Designing a minibinder for Enhancer of rudimentary homolog

The target is Enhancer of rudimentary homolog from Parachela.

Target sequence: MAHTILLLQTTANPASRTYCDYETEDECLEGICRIFELNLRKSMPGEGSITYDIRDLYDFIDRLEDISIMVSQEPKGSPLYLPRGKQFIKEAIYELLLRVRNKQ

Starting binder: DTTYKVESDDFTLTVEVDDDDPKDVEVEVEDKDGKRTFEVEVEVDDDYVTVTLTITDNEDGDEVEIFHEFPLKPGPSLPPAILAKAFWYVR

All structures and outcomes below are model predictions, and none has been checked by experiment.

1. Problem: What do the changes T2Q, Y4L and S8L do to the starting binder, the first parent? Solution: Predicted affinity decreases. In the parent's first strand, Y4 rests against target P79 and T2 grazes it, while loop residue S8 brushes target P83. The variant cannot be placed reliably on the target. Losing the ring-against-proline contact may matter, but no change is tested alone.

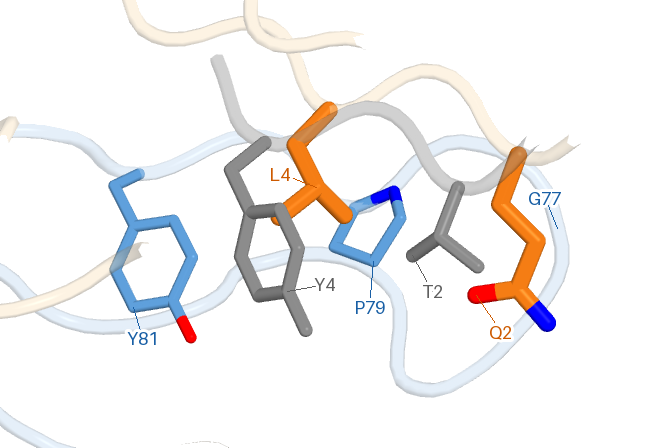
Binder changes Y4L and T2Q near target P79 and Y81, with old side chains gray, new ones orange and target residues blue. Each close-up shows one of several predicted models, with close polar atoms joined by dashes; only those that persist from model to model count as bonds in the text.

2. Problem: How do K5R, P80M and F87W fare? Solution: The variant scores level with the parent, which stays. Binder R5 keeps the hydrogen bonds to target P79 and Y81, as these run from backbone to backbone. In the binder's helix, M80 adds target Y81 to its contacts with H3 and I5, while W87 holds target M70 and P83 but loses L7. Gain and loss may cancel.

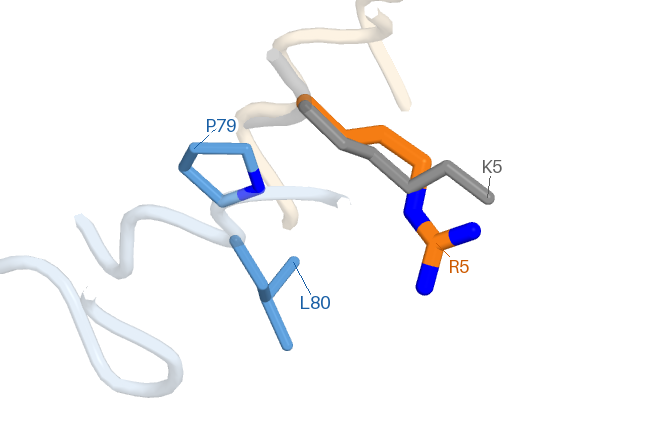
K5R beside target P79 and L80.

3. Problem: What follows from A81S, A84P and F87N in the helix? Solution: They are strongly disfavored by the calculation, and no dependable binding position emerges. The parent's alanines lie against target Y19, and its F87 covers target L7, M70 and P83. Proline may distort the helix, and polar asparagine seems ill suited to that greasy patch.

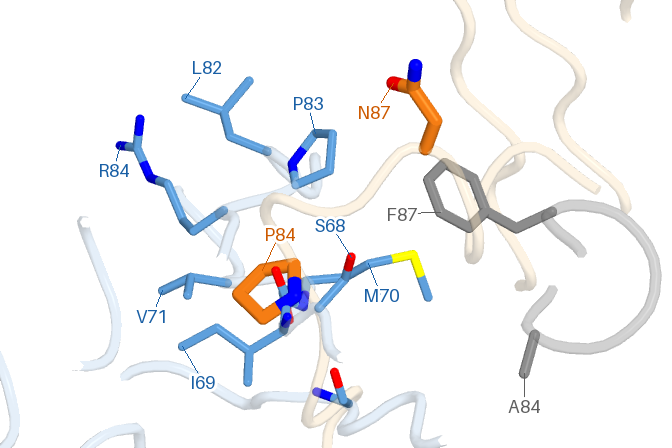
A84P and F87N, overlaid on the parent's pose, near target I5, M70 and P83.

4. Problem: What about P80F, A81K and R91F? Solution: The modelled interaction gets weaker, and the variant's placement is uncertain. Phenylalanine cannot reproduce the salt bridge from binder R91 to target D66 or its hydrogen bond to target S68. The larger side chains at 80 and 81 could also crowd target H3, I5 and Y19.

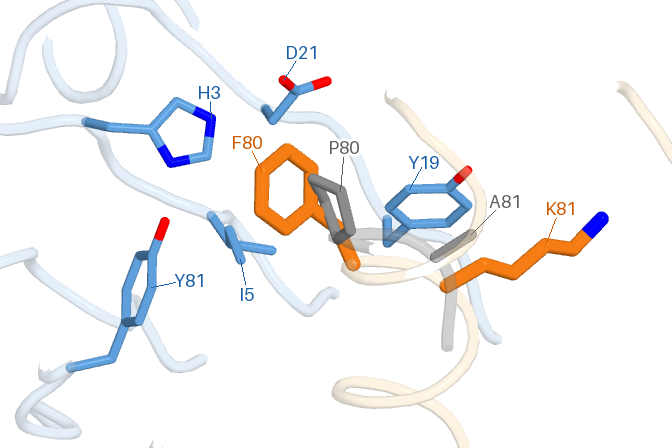
P80F and A81K near target H3, I5 and Y19.

5. Problem: How does the helix respond to L83M, A84S and F87E? Solution: The variant scores below the parent and yields no trustworthy complex. Binder L83 lay against target Y81, and A84 against target Y19. Putting a charge in place of F87, over nonpolar target residues, is a plausible but unisolated cause.

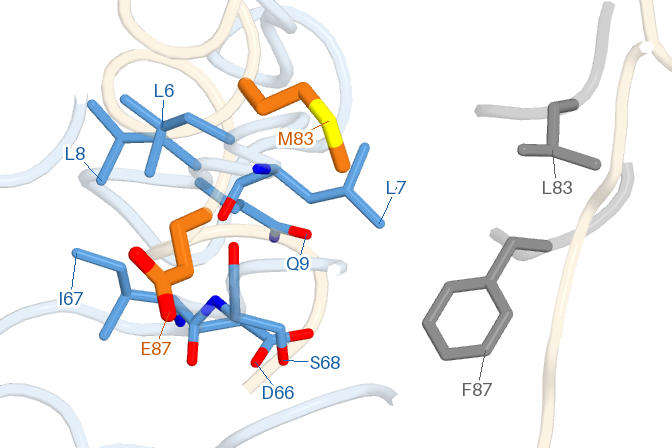
F87E and L83M, overlaid on the parent's pose, near target L7, D66 and S68.

6. Problem: Does F11V matter? Solution: Predicted affinity is essentially unchanged, and the parent is retained. Neither side chain at this position in the binder's second strand makes lasting contact with the target.

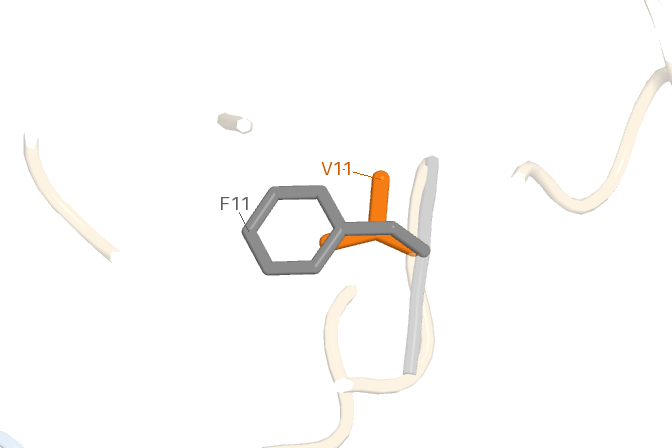
F11V, with no target residue close enough to draw.

7. Problem: What do K5I, E7Y and R91H do? Solution: The combination is computed to be very unfavorable, leaving no credible bound arrangement. Binder K5 and E7 paired through their backbones with target P79 and Y81, which new side chains could in principle preserve. Histidine, shorter than arginine and mostly neutral, probably cannot maintain the salt bridge to target D66.

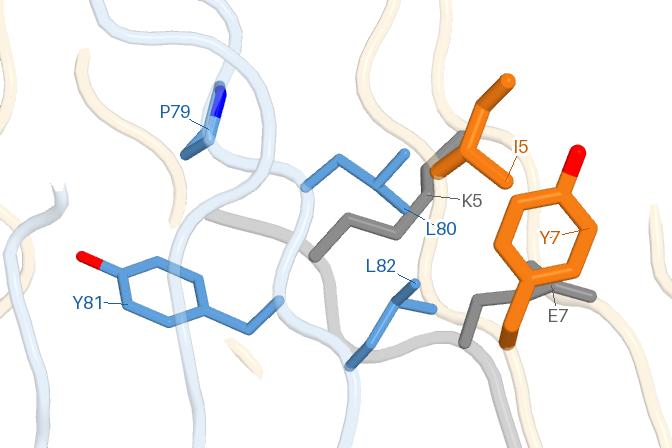
E7Y and K5I beside target P79, L80, Y81 and L82.

8. Problem: What results from K73R, A84V and A86L? Solution: Predicted affinity increases, and this variant becomes the parent. Binder V84 reaches target L7 as well as Y19, whereas positions 73 and 86 have no stable target contact before or after. Binder W88 gains target T18 but leaves L8 and Q9, and binder P80 leaves target H3. Valine may fill nonpolar space that alanine left open, though the credit cannot be separated.

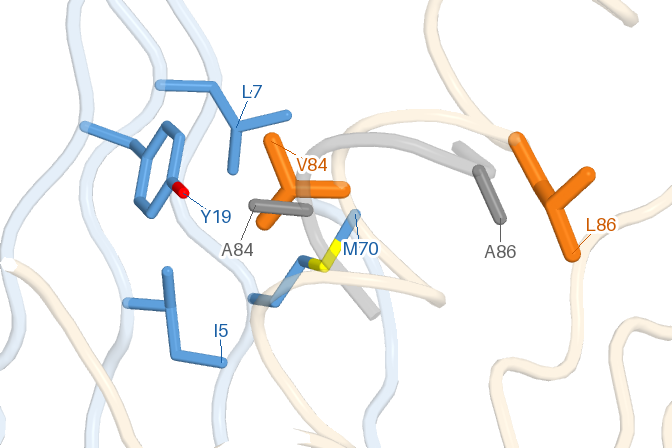
A84V and A86L near target I5, L7, Y19 and M70.

9. Problem: How does A81L compare? Solution: It is probably unfavorable in the calculation, so A81 stays. Leucine presses against target Y19, which alanine only grazes in this parent. The added contact does not explain the result.

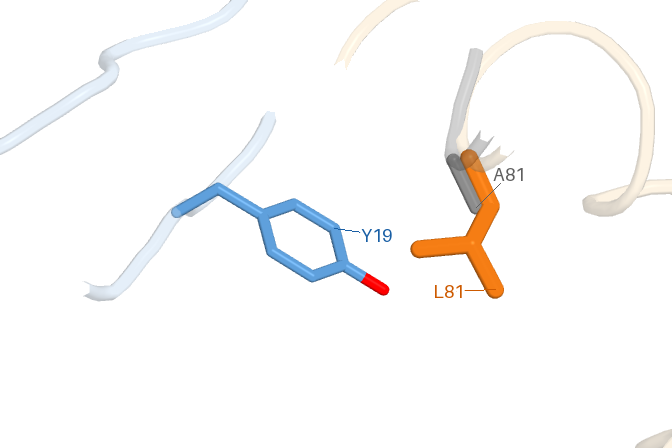
A81L beside target Y19.

10. Problem: What is the effect of K85Q? Solution: The modelled interaction gets stronger, and Q85 is carried forward. Lysine lay against target Y19, while glutamine only skims it, and binder P76 now meets target D21. A shorter, neutral side chain may let the helix and nearby loop settle better.

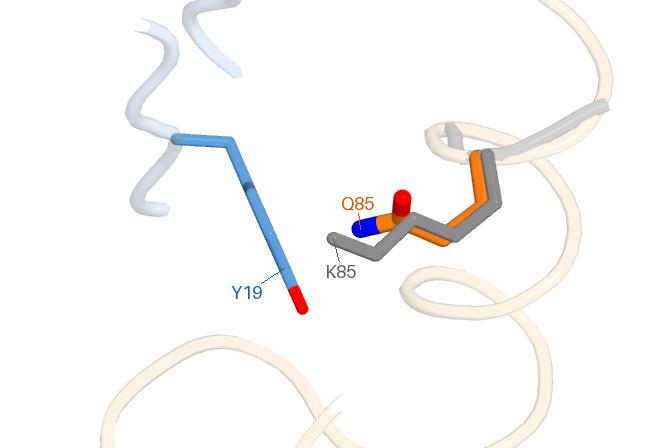
K85Q beside target Y19.

11. Problem: What happens with F87V? Solution: Predicted affinity decreases sharply. Valine keeps target L7 but no longer reaches M70 or P83. This single change suggests that being nonpolar is not enough here, and that the side chain must span the patch.

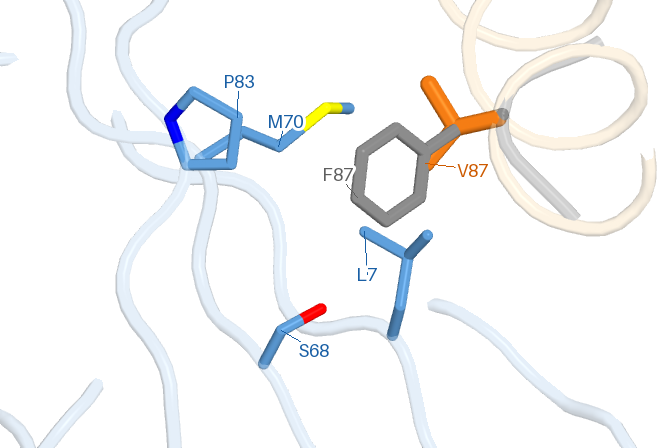
F87V among target L7, S68, M70 and P83.

12. Problem: How do the loop changes K23N, G75Y and P76M fare? Solution: They are favored by the calculation and define the new parent. Binder M76 keeps proline's contacts with target Y19 and D21 and extends to I5, and binder R73 now lies against target Y19. Position 23 stays clear of the target, and Y75, like glycine, only brushes target D21. Methionine's nonpolar reach is a likely contributor, though it is not isolated here.

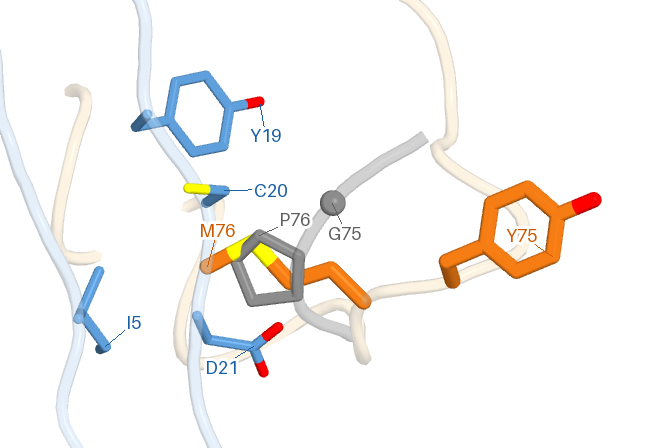
P76M and G75Y near target I5, Y19 and D21.

13. Problem: What do Y4F, R73T and M76P bring? Solution: The variant scores far below the parent. Binder F4 still rests on target P79, but T73 loses target Y19, and P76 gives up target I5 and D21 and hardly meets Y19. Despite new contacts elsewhere, including binder Y75 with target Y19, the loop's looser grip probably costs more.

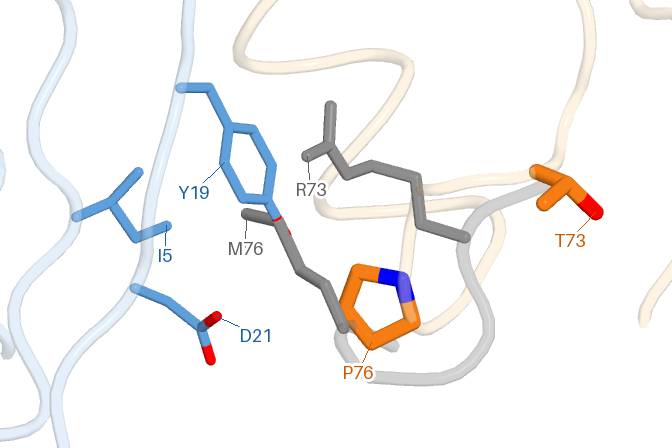
M76P and R73T near target I5, Y19 and D21.

14. Problem: How does P80E perform? Solution: It is computed to be highly unfavorable. Glutamate trades proline's contact with target I5 for a hydrogen bond to target Y81. Contacts shift elsewhere, with binder M76 leaving target D21 and binder A81 leaving target Y19. The new bond apparently cannot offset a charge beside a nonpolar surface.

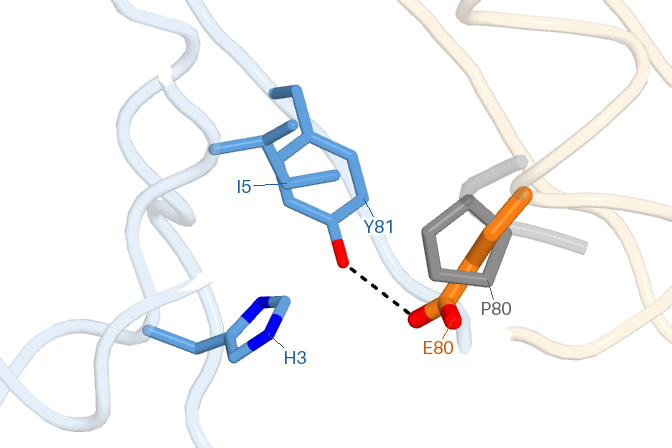
P80E near target H3, I5 and Y81.

15. Problem: What comes of E7P, F87M and Y89F? Solution: The modelled interaction gets much weaker, with no convincing placement. Proline lacks a backbone NH and may disrupt the strand pairing of binder position 7 with target Y81. Methionine also removes the ring over target L7, M70 and P83. Binder Y89 had no lasting target contact.

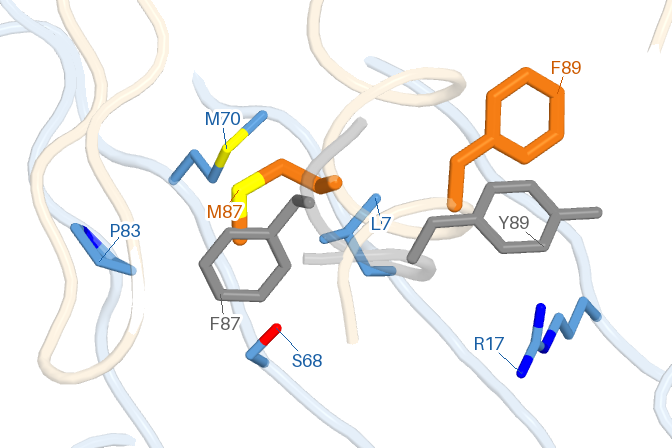
F87M and Y89F near target L7, R17, M70 and P83.

16. Problem: What about E7N, F70Y and M76I? Solution: The calculation heavily disfavors them. Binder N7 preserves the backbone bond to target Y81, while Y70, in the sixth strand, loses a faint contact with target Y19. Binder I76 keeps target Y19 and D21 but misses I5, so its shorter reach may contribute.

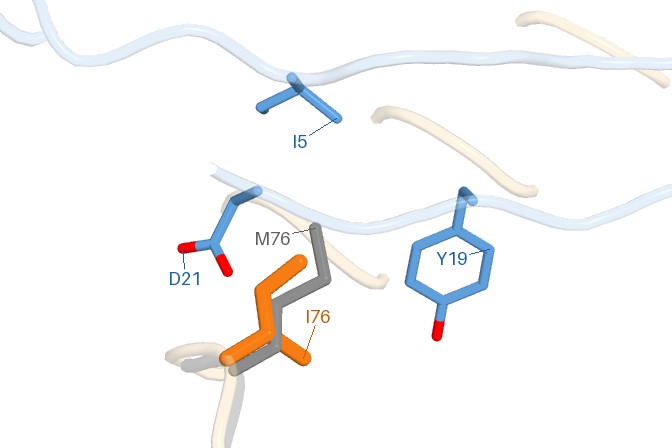
M76I near target I5, Y19 and D21.

17. Problem: How do T2I, E7G and R73K compare? Solution: Predicted affinity decreases greatly. Binder G7 loses the backbone bond to target Y81, perhaps because flexible glycine supports a strand poorly. Binder K73 leaves target Y19 despite keeping its charge, I2 no longer grazes target P79, and binder P80 slips off target I5.

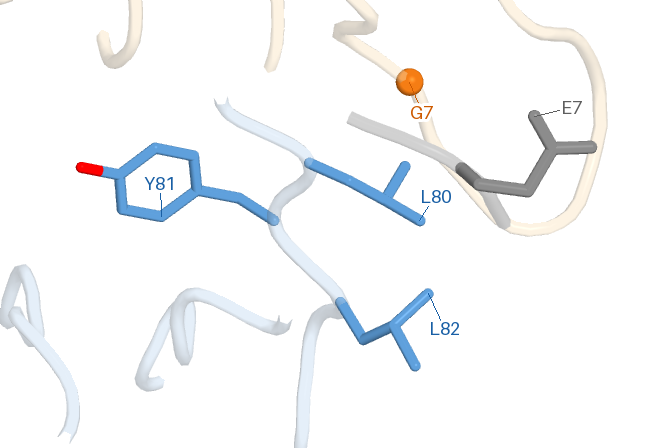
E7G beside target L80, Y81 and L82.

18. Problem: What is the effect of E7D, Y75E and V84M? Solution: This variant scores far below the parent. Binder D7 keeps the backbone bond, and M84 still meets target L7 and Y19. However, helix residues P80, A81 and L83 lose target I5, Y19 and Y81, respectively. Methionine may prop the helix away, and binder E75 may be repelled by target D21, which Y75 brushed.

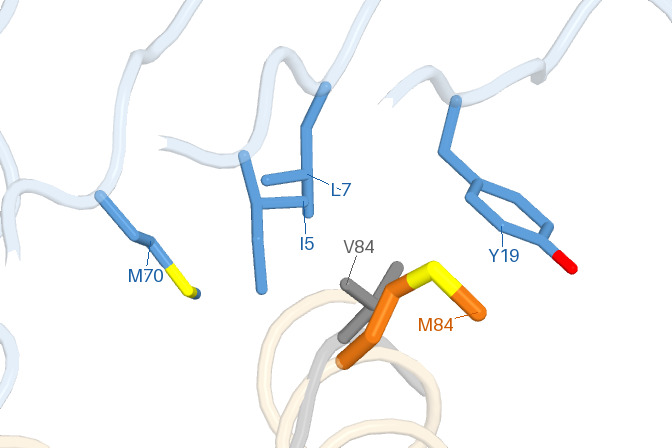
V84M near target I5, L7, Y19 and M70.

19. Problem: What does M76N do? Solution: The modelled interaction becomes far weaker. Asparagine lies against target Y19 and hydrogen-bonds to it, but loses target I5 and D21. Binder A81 and W88 also leave target Y19. This lone change supports the inference that methionine's long nonpolar side chain matters in this parent.

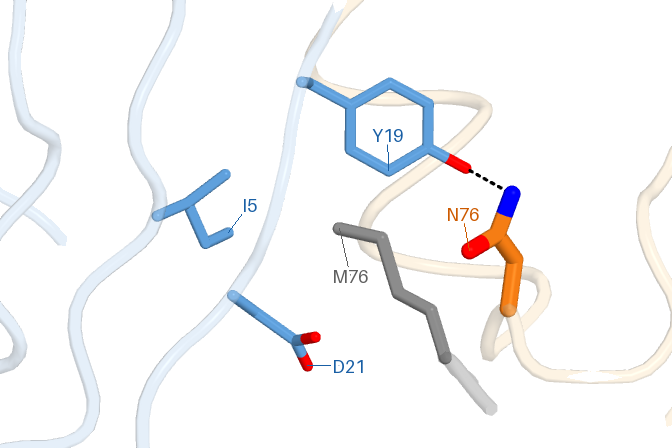
M76N near target I5, Y19 and D21.

The best design is variant 12, which carries K23N, K73R, G75Y, P76M, A84V, K85Q and A86L. It scores far above the start, and its interface is predicted with confidence.

Final binder: DTTYKVESDDFTLTVEVDDDDPNDVEVEVEDKDGKRTFEVEVEVDDDYVTVTLTITDNEDGDEVEIFHEFPLRPYMSLPPAILVQLFWYVR

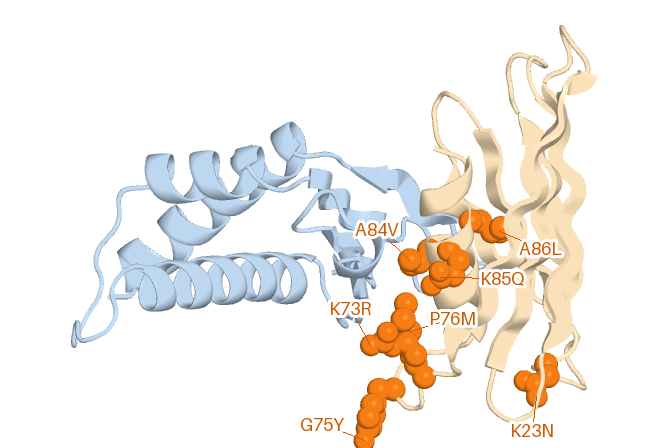
The final complex, with the target pale blue, the binder pale orange and side chains that differ from the start as orange spheres.

The predictions favor a binder that pairs a strand with target P79 and Y81, through the backbones of binder positions 5 and 7, and covers the neighboring target strands with a helix and loop. Along the binder's strand, Y4 rests on target P79 and V6 on target M70 and P83. Proline and glycine look risky at 7, although E7 is never changed alone.

The clearest predicted preferences are a large aromatic at binder 87 over target L7, M70 and P83, a long nonpolar methionine at 76 reaching target I5, and an uncharged residue such as proline at 80. Glutamine is favored over lysine at 85, and hydrogen-bonds to target Y19 in the final model. Binder R73, A81, V84 and W88 also gather around that tyrosine, where compact side chains seem to suit 81 and 84. Binder R91 supplies a salt bridge to target D66, though its value is not isolated. The calculations argue against shrinking 87 or trading nonpolar contact at 76 or 80 for a hydrogen bond.